# Changes to a minibinder against a phytase-like domain

An extended stretch of protein chain poses a particular chemical problem: its backbone needs hydrogen-bond partners, while the nonpolar side chains around it need cover from water. The site studied here, on a phytase-like domain-containing protein from Pseudomonadota, presented both to a 63-residue minibinder. All structures and all shifts in binding were computed, not measured.

Target sequence: MQMKKFRLALLASSIAFSTSLWAQAIEVPATLAGHAVLPVKSTVAAPADAPTDLQQSGKYTSGQRVSTLGAVAGKSADRPTGIGLPITGQPLQGHSGIKHMPDGTYWVLTDNGFGSKANSPDAMLYLNHYDIDFKNGSATLLQTLFLHDPDKKVPFHITNESTDKRYLTGSDFDPESFQFADDALWIGDEFGPYLIKADLNGKVLAVFETQVDGKVVKIT

Starting binder: MNIAPRLRFPDTSGRRDFVILRFPDGSEAELVSPYDMELGVRYTLRRRENARGEWVVFKAVRQ

Co-folded model of the target and the binder:
């Protein structure tokens, strides 16, 4: 079954001291068939029932809390983002997954917001529903689903437990992928890694550990 | 077996571009792109598989 596994394991063992940096590059041809862009300063308001600390985002990116709007230059991988932090509300950025829906619209997942756990305690986690006009190169936000854990399914203390909705942040999870299945959202997370099941309003229904070493998946 | 389609660009937190890529077999992928790319242009994408089986595009070279 896994002849490839044995060979890769041997090579990984002999090279493992540095080979995670040496994953072989593979070339594939592609044509750009569509392009659209959101304005750089696009934001969405946090829900009115979210904790006060989540009504502004980007306060924690400089190693200490800074609440003066726009006081710190935003960066991603050492590139300036063009956004001064903090901002009112939540940024429409950090997109990590996109799905084309049967009705022609798109759902898009955000990552943990500001690049690390330490930077992201005020970055909410959400999925955005967009109308993307690839002909005119624009996108319009239709709705946002903010992930929240009112039934305490997350198996650890979340960053902000000050309200019963328990809205999730980029310090709790780093979402990397998602899909719709069985009338639910299924979200892959990089931190645990975890698999998160949520309803179509963004409420967490279950959290599974995704460790592979023969360990049983637990519902938490 | 069918995990290969997990194509993605690297972290794009400063970019808000949505793209459609078309491949020679006629399939398409929707992605968020950090690269300046031009409609209708062919590119060679250079990608690496990360530890989670995702194919991360780290370079797009105009053909």
């Amino acid at each position: 079954m896994q002849m490839k596994k044995f060979r890769l394991a041997l090579l990984a063992s002999s090279i493992a001291f540095s080979t995670s940096l040496w994953a072989q590059a593979i070339e594939v041809p592609a044509t750009l068939a569509g392009h659209a862009v959101l304005p750089v300063k696009s934001t969405v308001a946090a829900p009115a029932d979210a904790p006060t600390d989540l009504q502004q985002s980007g306060k924690y990116t400089s190693g200490q809390r800074v609440s003066t709007l726009g006081a710190v230059a935003g960066k991603s991988a050492d590139r300036p983002t063009g956004i001064g932090l903090p901002i009112t509300g939540q940024p429409l950025q950090g997109h990590s997954g996109i799905k084309h829906m049967p009705d022609g619209t798109y759902w898009v997942l955000t990552d943990n917001g500001f690049g690390s756990k330490a930077n992201s305690p005020d970055a909410m986690l959400y999925l955005n529903h967009y109308d993307i006009d690839f002909k005119n190169g624009s996108a319009t936000l239709l709705q946002t689903l903010f992930l929240h854990d009112p039934d305490k399914k997350v198996p650890f203390h979340i960053t902000n437990e000050s309200t019963d909705k328990r809205y999730l942040t980029g310090s709790d999870f780093d979402p990397e992928s998602f899909q719709f299945a069985d009338d639910a959202l299924w979200i892959g997370d990089e931190f645990g890694p975890y698999l998160i099941k949520a309803d179509l309003n963004g409420k967490v229904l279950a959290v599974f550990e995704t460790q592979v070493d023969g360990k049983v998946v637990k519902i938490t | 077996m069918n995990i290969a389609p997990r194509l993605r660009f690297p972290d794009t937190s400063g970019r808000r571009d949505f793209v459609i890529l078309r491949f020679p077999d006629g399939s398409e992928a929707e992605l968020v792109s950090p690269y300046d790319m031009e409609l209708g242009v062919r590119y060679t994408l250079r990608r690496r598989e990360n530890a989670r089986g995702e194919w991360v595009v780290f370079k797009a070279v105009r053909q």

In the starting model, binder strands 2 and 4 made backbone hydrogen bonds along the target segment from I26 to A36. Binder F18 reached into a largely nonpolar pocket that included target L38, V108, Y130, I132 and F134. Each round made changes to the baseline, the best design up to that point, and was compared with it.

## Round 1: Y43M

The binder carrying Y43M fell far short of the baseline in predicted binding. Binder Y43, on strand 4, had made a backbone hydrogen bond with target A30, and the variant could not be placed reliably on the target. Methionine has the same backbone groups, so the ring may have mattered for holding the strand in shape.

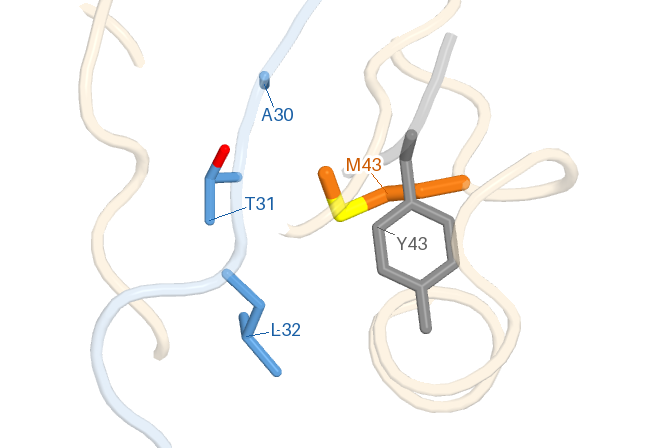
Y43M laid onto the earlier pose, with the old side chain in gray, the new one in orange, and target A30, T31 and L32 in blue. Here and below, any dashes link polar atoms that lie close in one sampled model; the description keeps to bonds found in a majority of the models.

## Round 2: G40I/R47N

The G40I/R47N variant was predicted to bind much less strongly. On strand 4, binder G40 had paired with the backbone of target L32, while binder R47 had paired with target I26 and lain against I26 and V28. No dependable pose emerged afterward. Isoleucine may have strained a backbone suited to glycine, or asparagine may have covered the nonpolar patch poorly, but the two effects could not be separated.

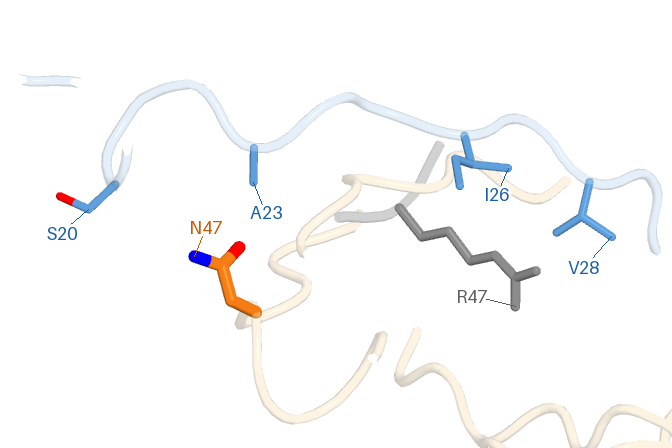
R47N laid onto the earlier pose, near target S20, A23, I26 and V28.

## Round 3: I20D

After I20D, the modelled binder held the target more loosely than the baseline did. This strand 2 position kept its backbone bonds to target A33 and G34, and still touched both residues and F134. The likely cost was putting a carboxylate, which prefers water, against a nonpolar surface.

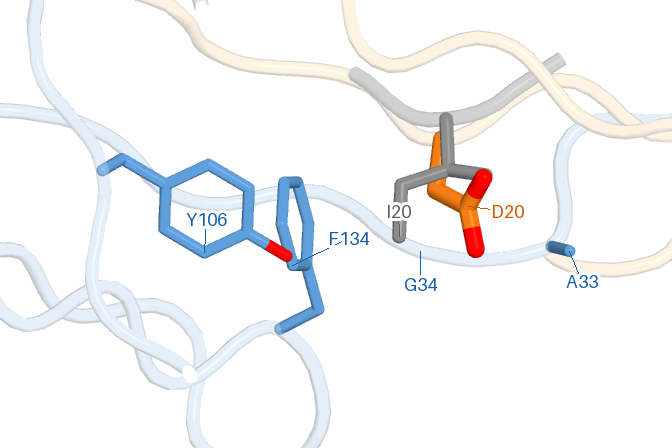
I20D beside target A33, G34, Y106 and F134.

## Round 4: D11R/L21Y

D11R/L21Y appeared unfavorable to predicted binding. Binder loop residue D11 had been near the like charge of target D111, whereas arginine formed salt bridges with target D111 and D174. On strand 2, tyrosine at binder position 21 kept leucine's contact with target L32 and added A30. The pose also shifted. These apparent gains did not explain the decline, and the starting design remained the baseline.

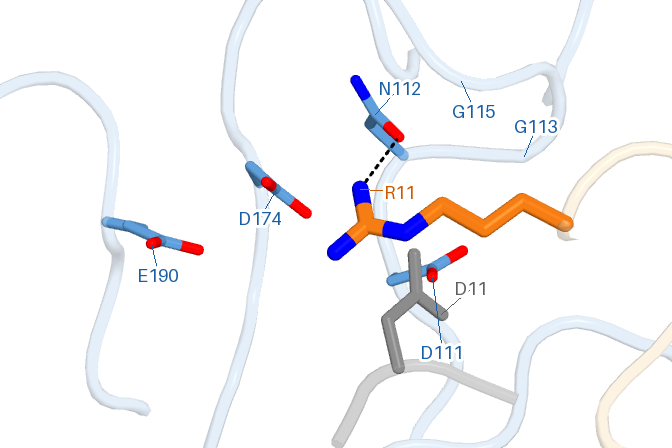
D11R near target D111, D174 and E190, with the old binder laid onto the new pose.

## Round 5: R47L

With R47L, the binder outperformed the baseline in predicted binding, and the change was carried forward. Leucine preserved the backbone bond to target I26 and the packing against I26 and V28, and binder M1 now also touched target I26. Arginine had made no salt bridge here, so leucine probably served the same nonpolar patch without bringing an unpaired charge to it.

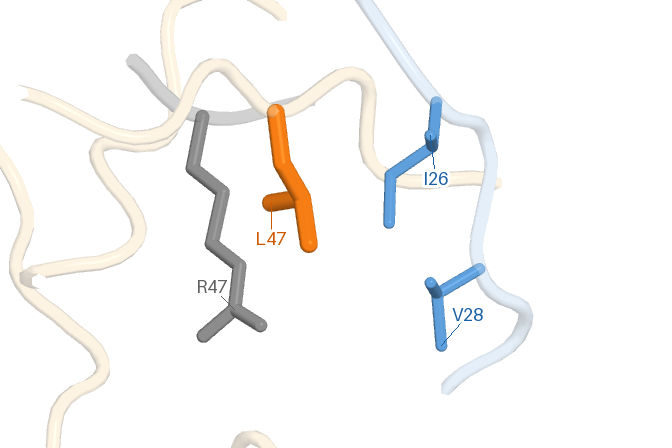
R47L against target I26 and V28.

## Round 6: R22K/R46T

The R22K/R46T variant was expected to bind about as strongly as the baseline and was not kept. Lysine at binder position 22, on strand 2, retained the backbone bond to target T31 but lost contact with A33. Threonine at position 46, on strand 4, gave up a salt bridge with target E27 and only grazed that region. The bridge therefore seemed to contribute little, unless other adjustments offset its loss.

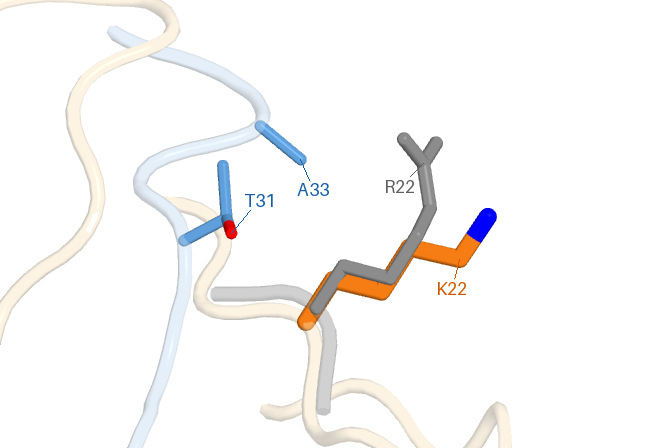
R22K next to target T31 and A33.

## Round 7: D11S

After D11S, the computed hold on the target was about as tight as before, and the baseline stayed. Binder D11 had no consistent target contact in this baseline, and serine only brushed target S96 and D111. Binder T12 lost a hydrogen bond to the backbone of target H95, while binder F18 gained contact with target A36. Removing this loop charge apparently mattered little.

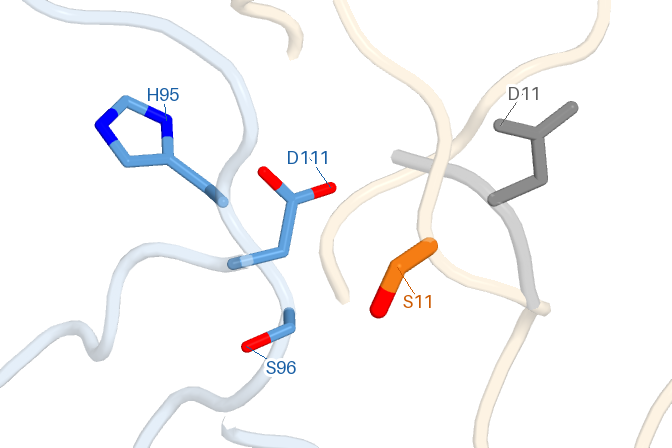
D11S near target H95, S96 and D111, with the old binder laid onto the new pose.

## Round 8: F18Y/L21E

In the predictions, F18Y/L21E was strongly unfavorable to binding. Binder F18, on strand 2, had filled the nonpolar pocket and paired with the backbone of target A36. In a shifted pose, tyrosine instead lay against target Q93 and H95 and hydrogen-bonded to G94, with its backbone now paired to L38. Glutamate at binder position 21 lost contact with target A30 and put a charge beside L32. Both changes added polarity at nonpolar contacts, and either could have contributed.

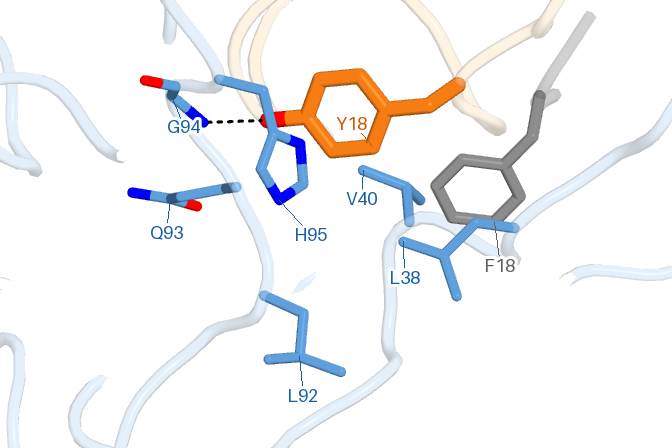
F18Y near target L38, Q93, G94 and H95, with the old binder laid onto the new pose.

## Round 9: F18K

The binder carrying F18K trailed the baseline by a wide margin in modelled binding. Lysine kept the backbone bond to target A36 and hydrogen-bonded to H95, but lost the ring's contacts with target L38, V108, Y130 and A139. Binder R16 also lost its backbone pairing with target L38. A slender, charged side chain was probably a poor replacement for a broad hydrophobic ring.

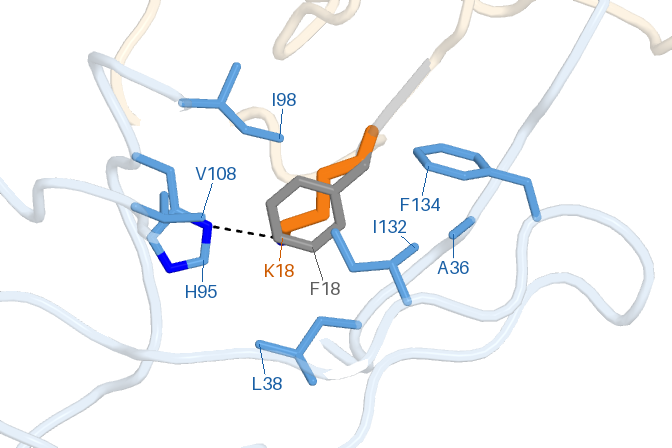
F18K among target A36, L38, H95, I98, V108, I132 and F134.

## Round 10: P10A/Q63E

The P10A/Q63E variant was predicted to bind more strongly, and both changes joined R47L in the baseline. Binder loop position 10 had no lasting target contact with either residue, and the C-terminal position 63 only skimmed target P29 before and after. The contacts did not explain the gain. Altered loop flexibility or overall charge might have played a part, but neither change was tested alone.

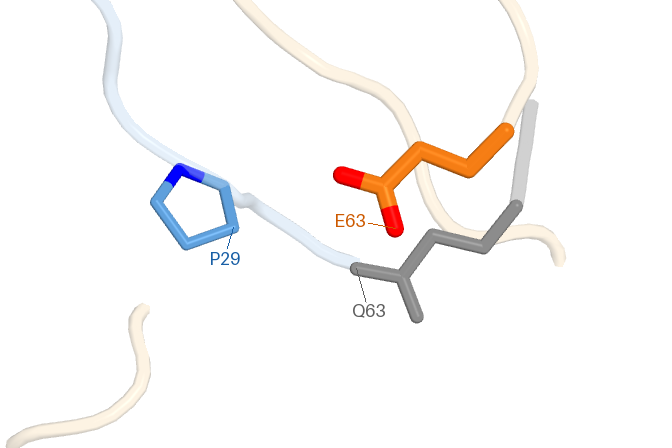
Q63E near target P29.

## Round 11: S27T/F58Y

After S27T/F58Y, the binder was computed to hold on about as tightly as the baseline, and the pair was not adopted. Binder position 27, on strand 3, had no regular target partner in either form. On strand 5, tyrosine at position 58 rested against target A25 as phenylalanine had. Both changes were conservative, which fitted the similar outcome.

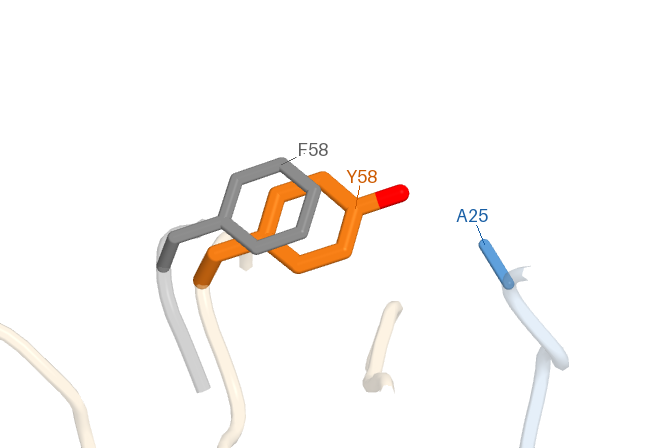
F58Y against target A25.

## Round 12: I3N/F18Y

Placed in the baseline, I3N/F18Y was unfavorable to predicted binding. Asparagine at binder loop position 3 lost isoleucine's contact with target V28. Tyrosine at position 18 stayed in the pocket this time, but no longer touched target Y130 or A139. Its hydroxyl may have suited the pocket poorly, as in round 8, although a second change clouded both comparisons.

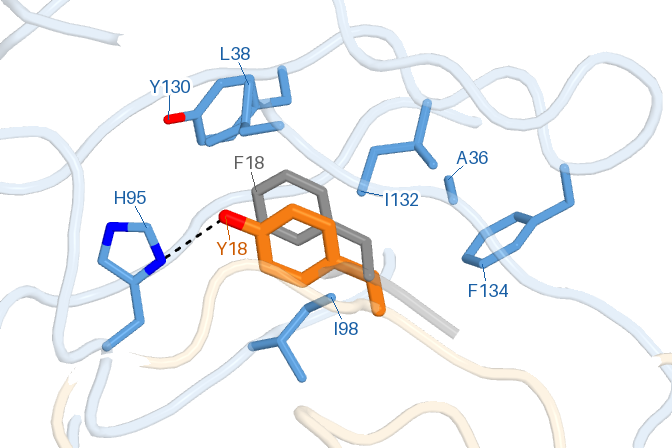
F18Y among target A36, L38, I98, Y130, I132 and F134.

## Round 13: L45Q

With L45Q, the binder performed far below the baseline in predicted binding. Binder L45, on strand 4, had paired with the backbone of target V28 and packed against A30. Glutamine made no stable target contact, the pose moved, and binder F18 lost touch with target I98. Leucine probably helped to seat this strand in a way that a polar amide could not.

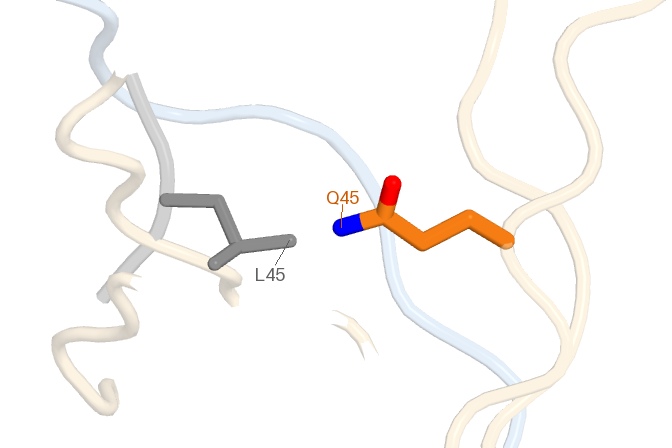
L45Q with the old binder laid onto the new pose and no target residue near enough to draw.

## Round 14: F9Y/V41E

The F9Y/V41E variant was expected to bind less strongly. Binder position 9, on strand 1, had no persistent target contact before or after, and position 41, on strand 4, kept its backbone bond to target L32. Binder L21 lost contact with target A30, but the cause of the decline remained unclear. Glutamate's weaker preference for strands, compared with valine, was one possibility.

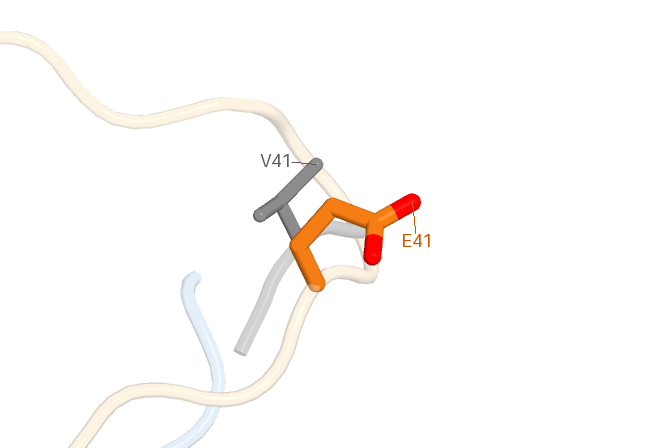
V41E, with no target residue near enough to draw.

## Round 15: Y43M/L47Y

After Y43M/L47Y, the modelled binder held the target far more loosely. Both strand 4 positions kept their backbone bonds, with methionine packing against target A30 and tyrosine against target I26 and V28. Binder W55, however, lost contact with target I26, perhaps crowded by the new ring. Y43M alone had caused a large predicted loss in round 1, so L47Y could not be assigned the blame.

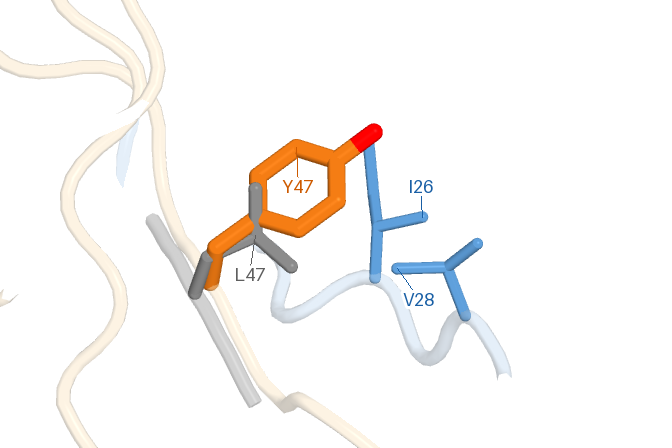
L47Y against target I26 and V28.

## Round 16: R8H/I20W

R8H/I20W seemed detrimental to computed binding. Binder R8, on strand 1, had lightly touched target S96 and E176, and histidine made no regular contact. Tryptophan at binder position 20 kept isoleucine's contacts with target A33, G34 and F134, while binder E30 lost its hydrogen bond to target H100 and came to lie against F134. The bulky ring may have disturbed its neighbors, though its effect was not isolated.

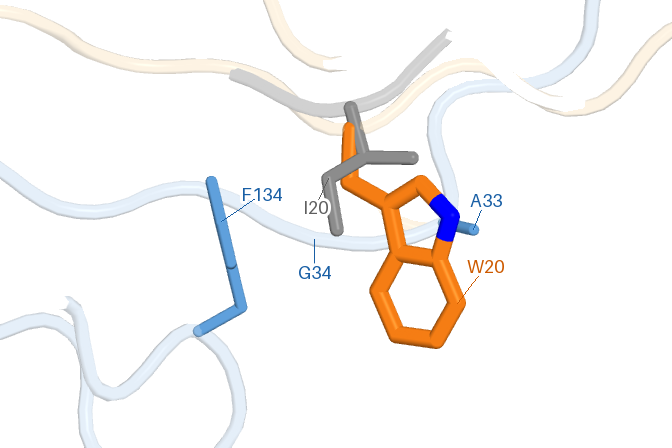
I20W beside target A33, G34 and F134.

## The final design: P10A/R47L/Q63E

The best design overall carried R47L from round 5 and P10A/Q63E from round 10. It was predicted to bind far better than the starting binder, and its interface was modelled with confidence.

Final binder: MNIAPRLRFADTSGRRDFVILRFPDGSEAELVSPYDMELGVRYTLRLRENARGEWVVFKAVRE

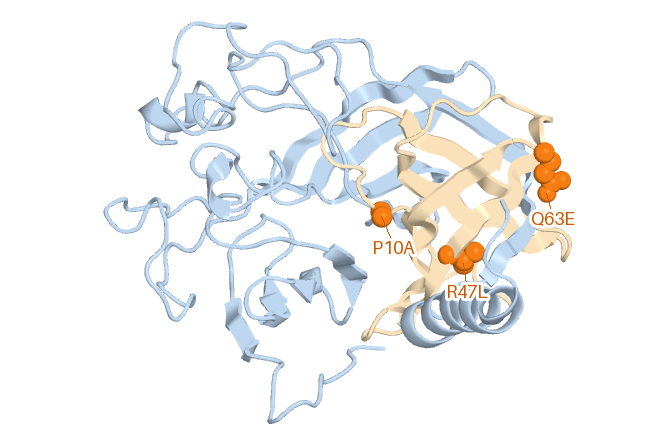
The whole final complex, with the target in pale blue, the binder in pale orange and the side chains changed by P10A/R47L/Q63E as orange spheres.

## What this target wanted from a binder

The predictions favored backbone pairing along target I26 to L38, supported by nonpolar side chains of suitable size. On binder strand 2, that meant phenylalanine at position 18 for the pocket around target V108, I132 and F134, and isoleucine at position 20 against target A33, G34 and F134. On strand 4, it meant tyrosine at 43, leucine at 45 beside target A30, and leucine at 47 over target I26 and V28. Binder A10 and E63 were favored as a pair, for reasons the contacts did not reveal.

The clearest things to avoid were lysine at binder position 18, aspartate at 20, methionine at 43 and glutamine at 45. Tyrosine at 18, tryptophan at 20 and isoleucine at 40 were also suspect, but appeared only alongside other changes. A variant that added salt bridges fared worse and one that removed a bridge held level, so the predictions favored preserving strand pairing and nonpolar fit over adding charge pairs.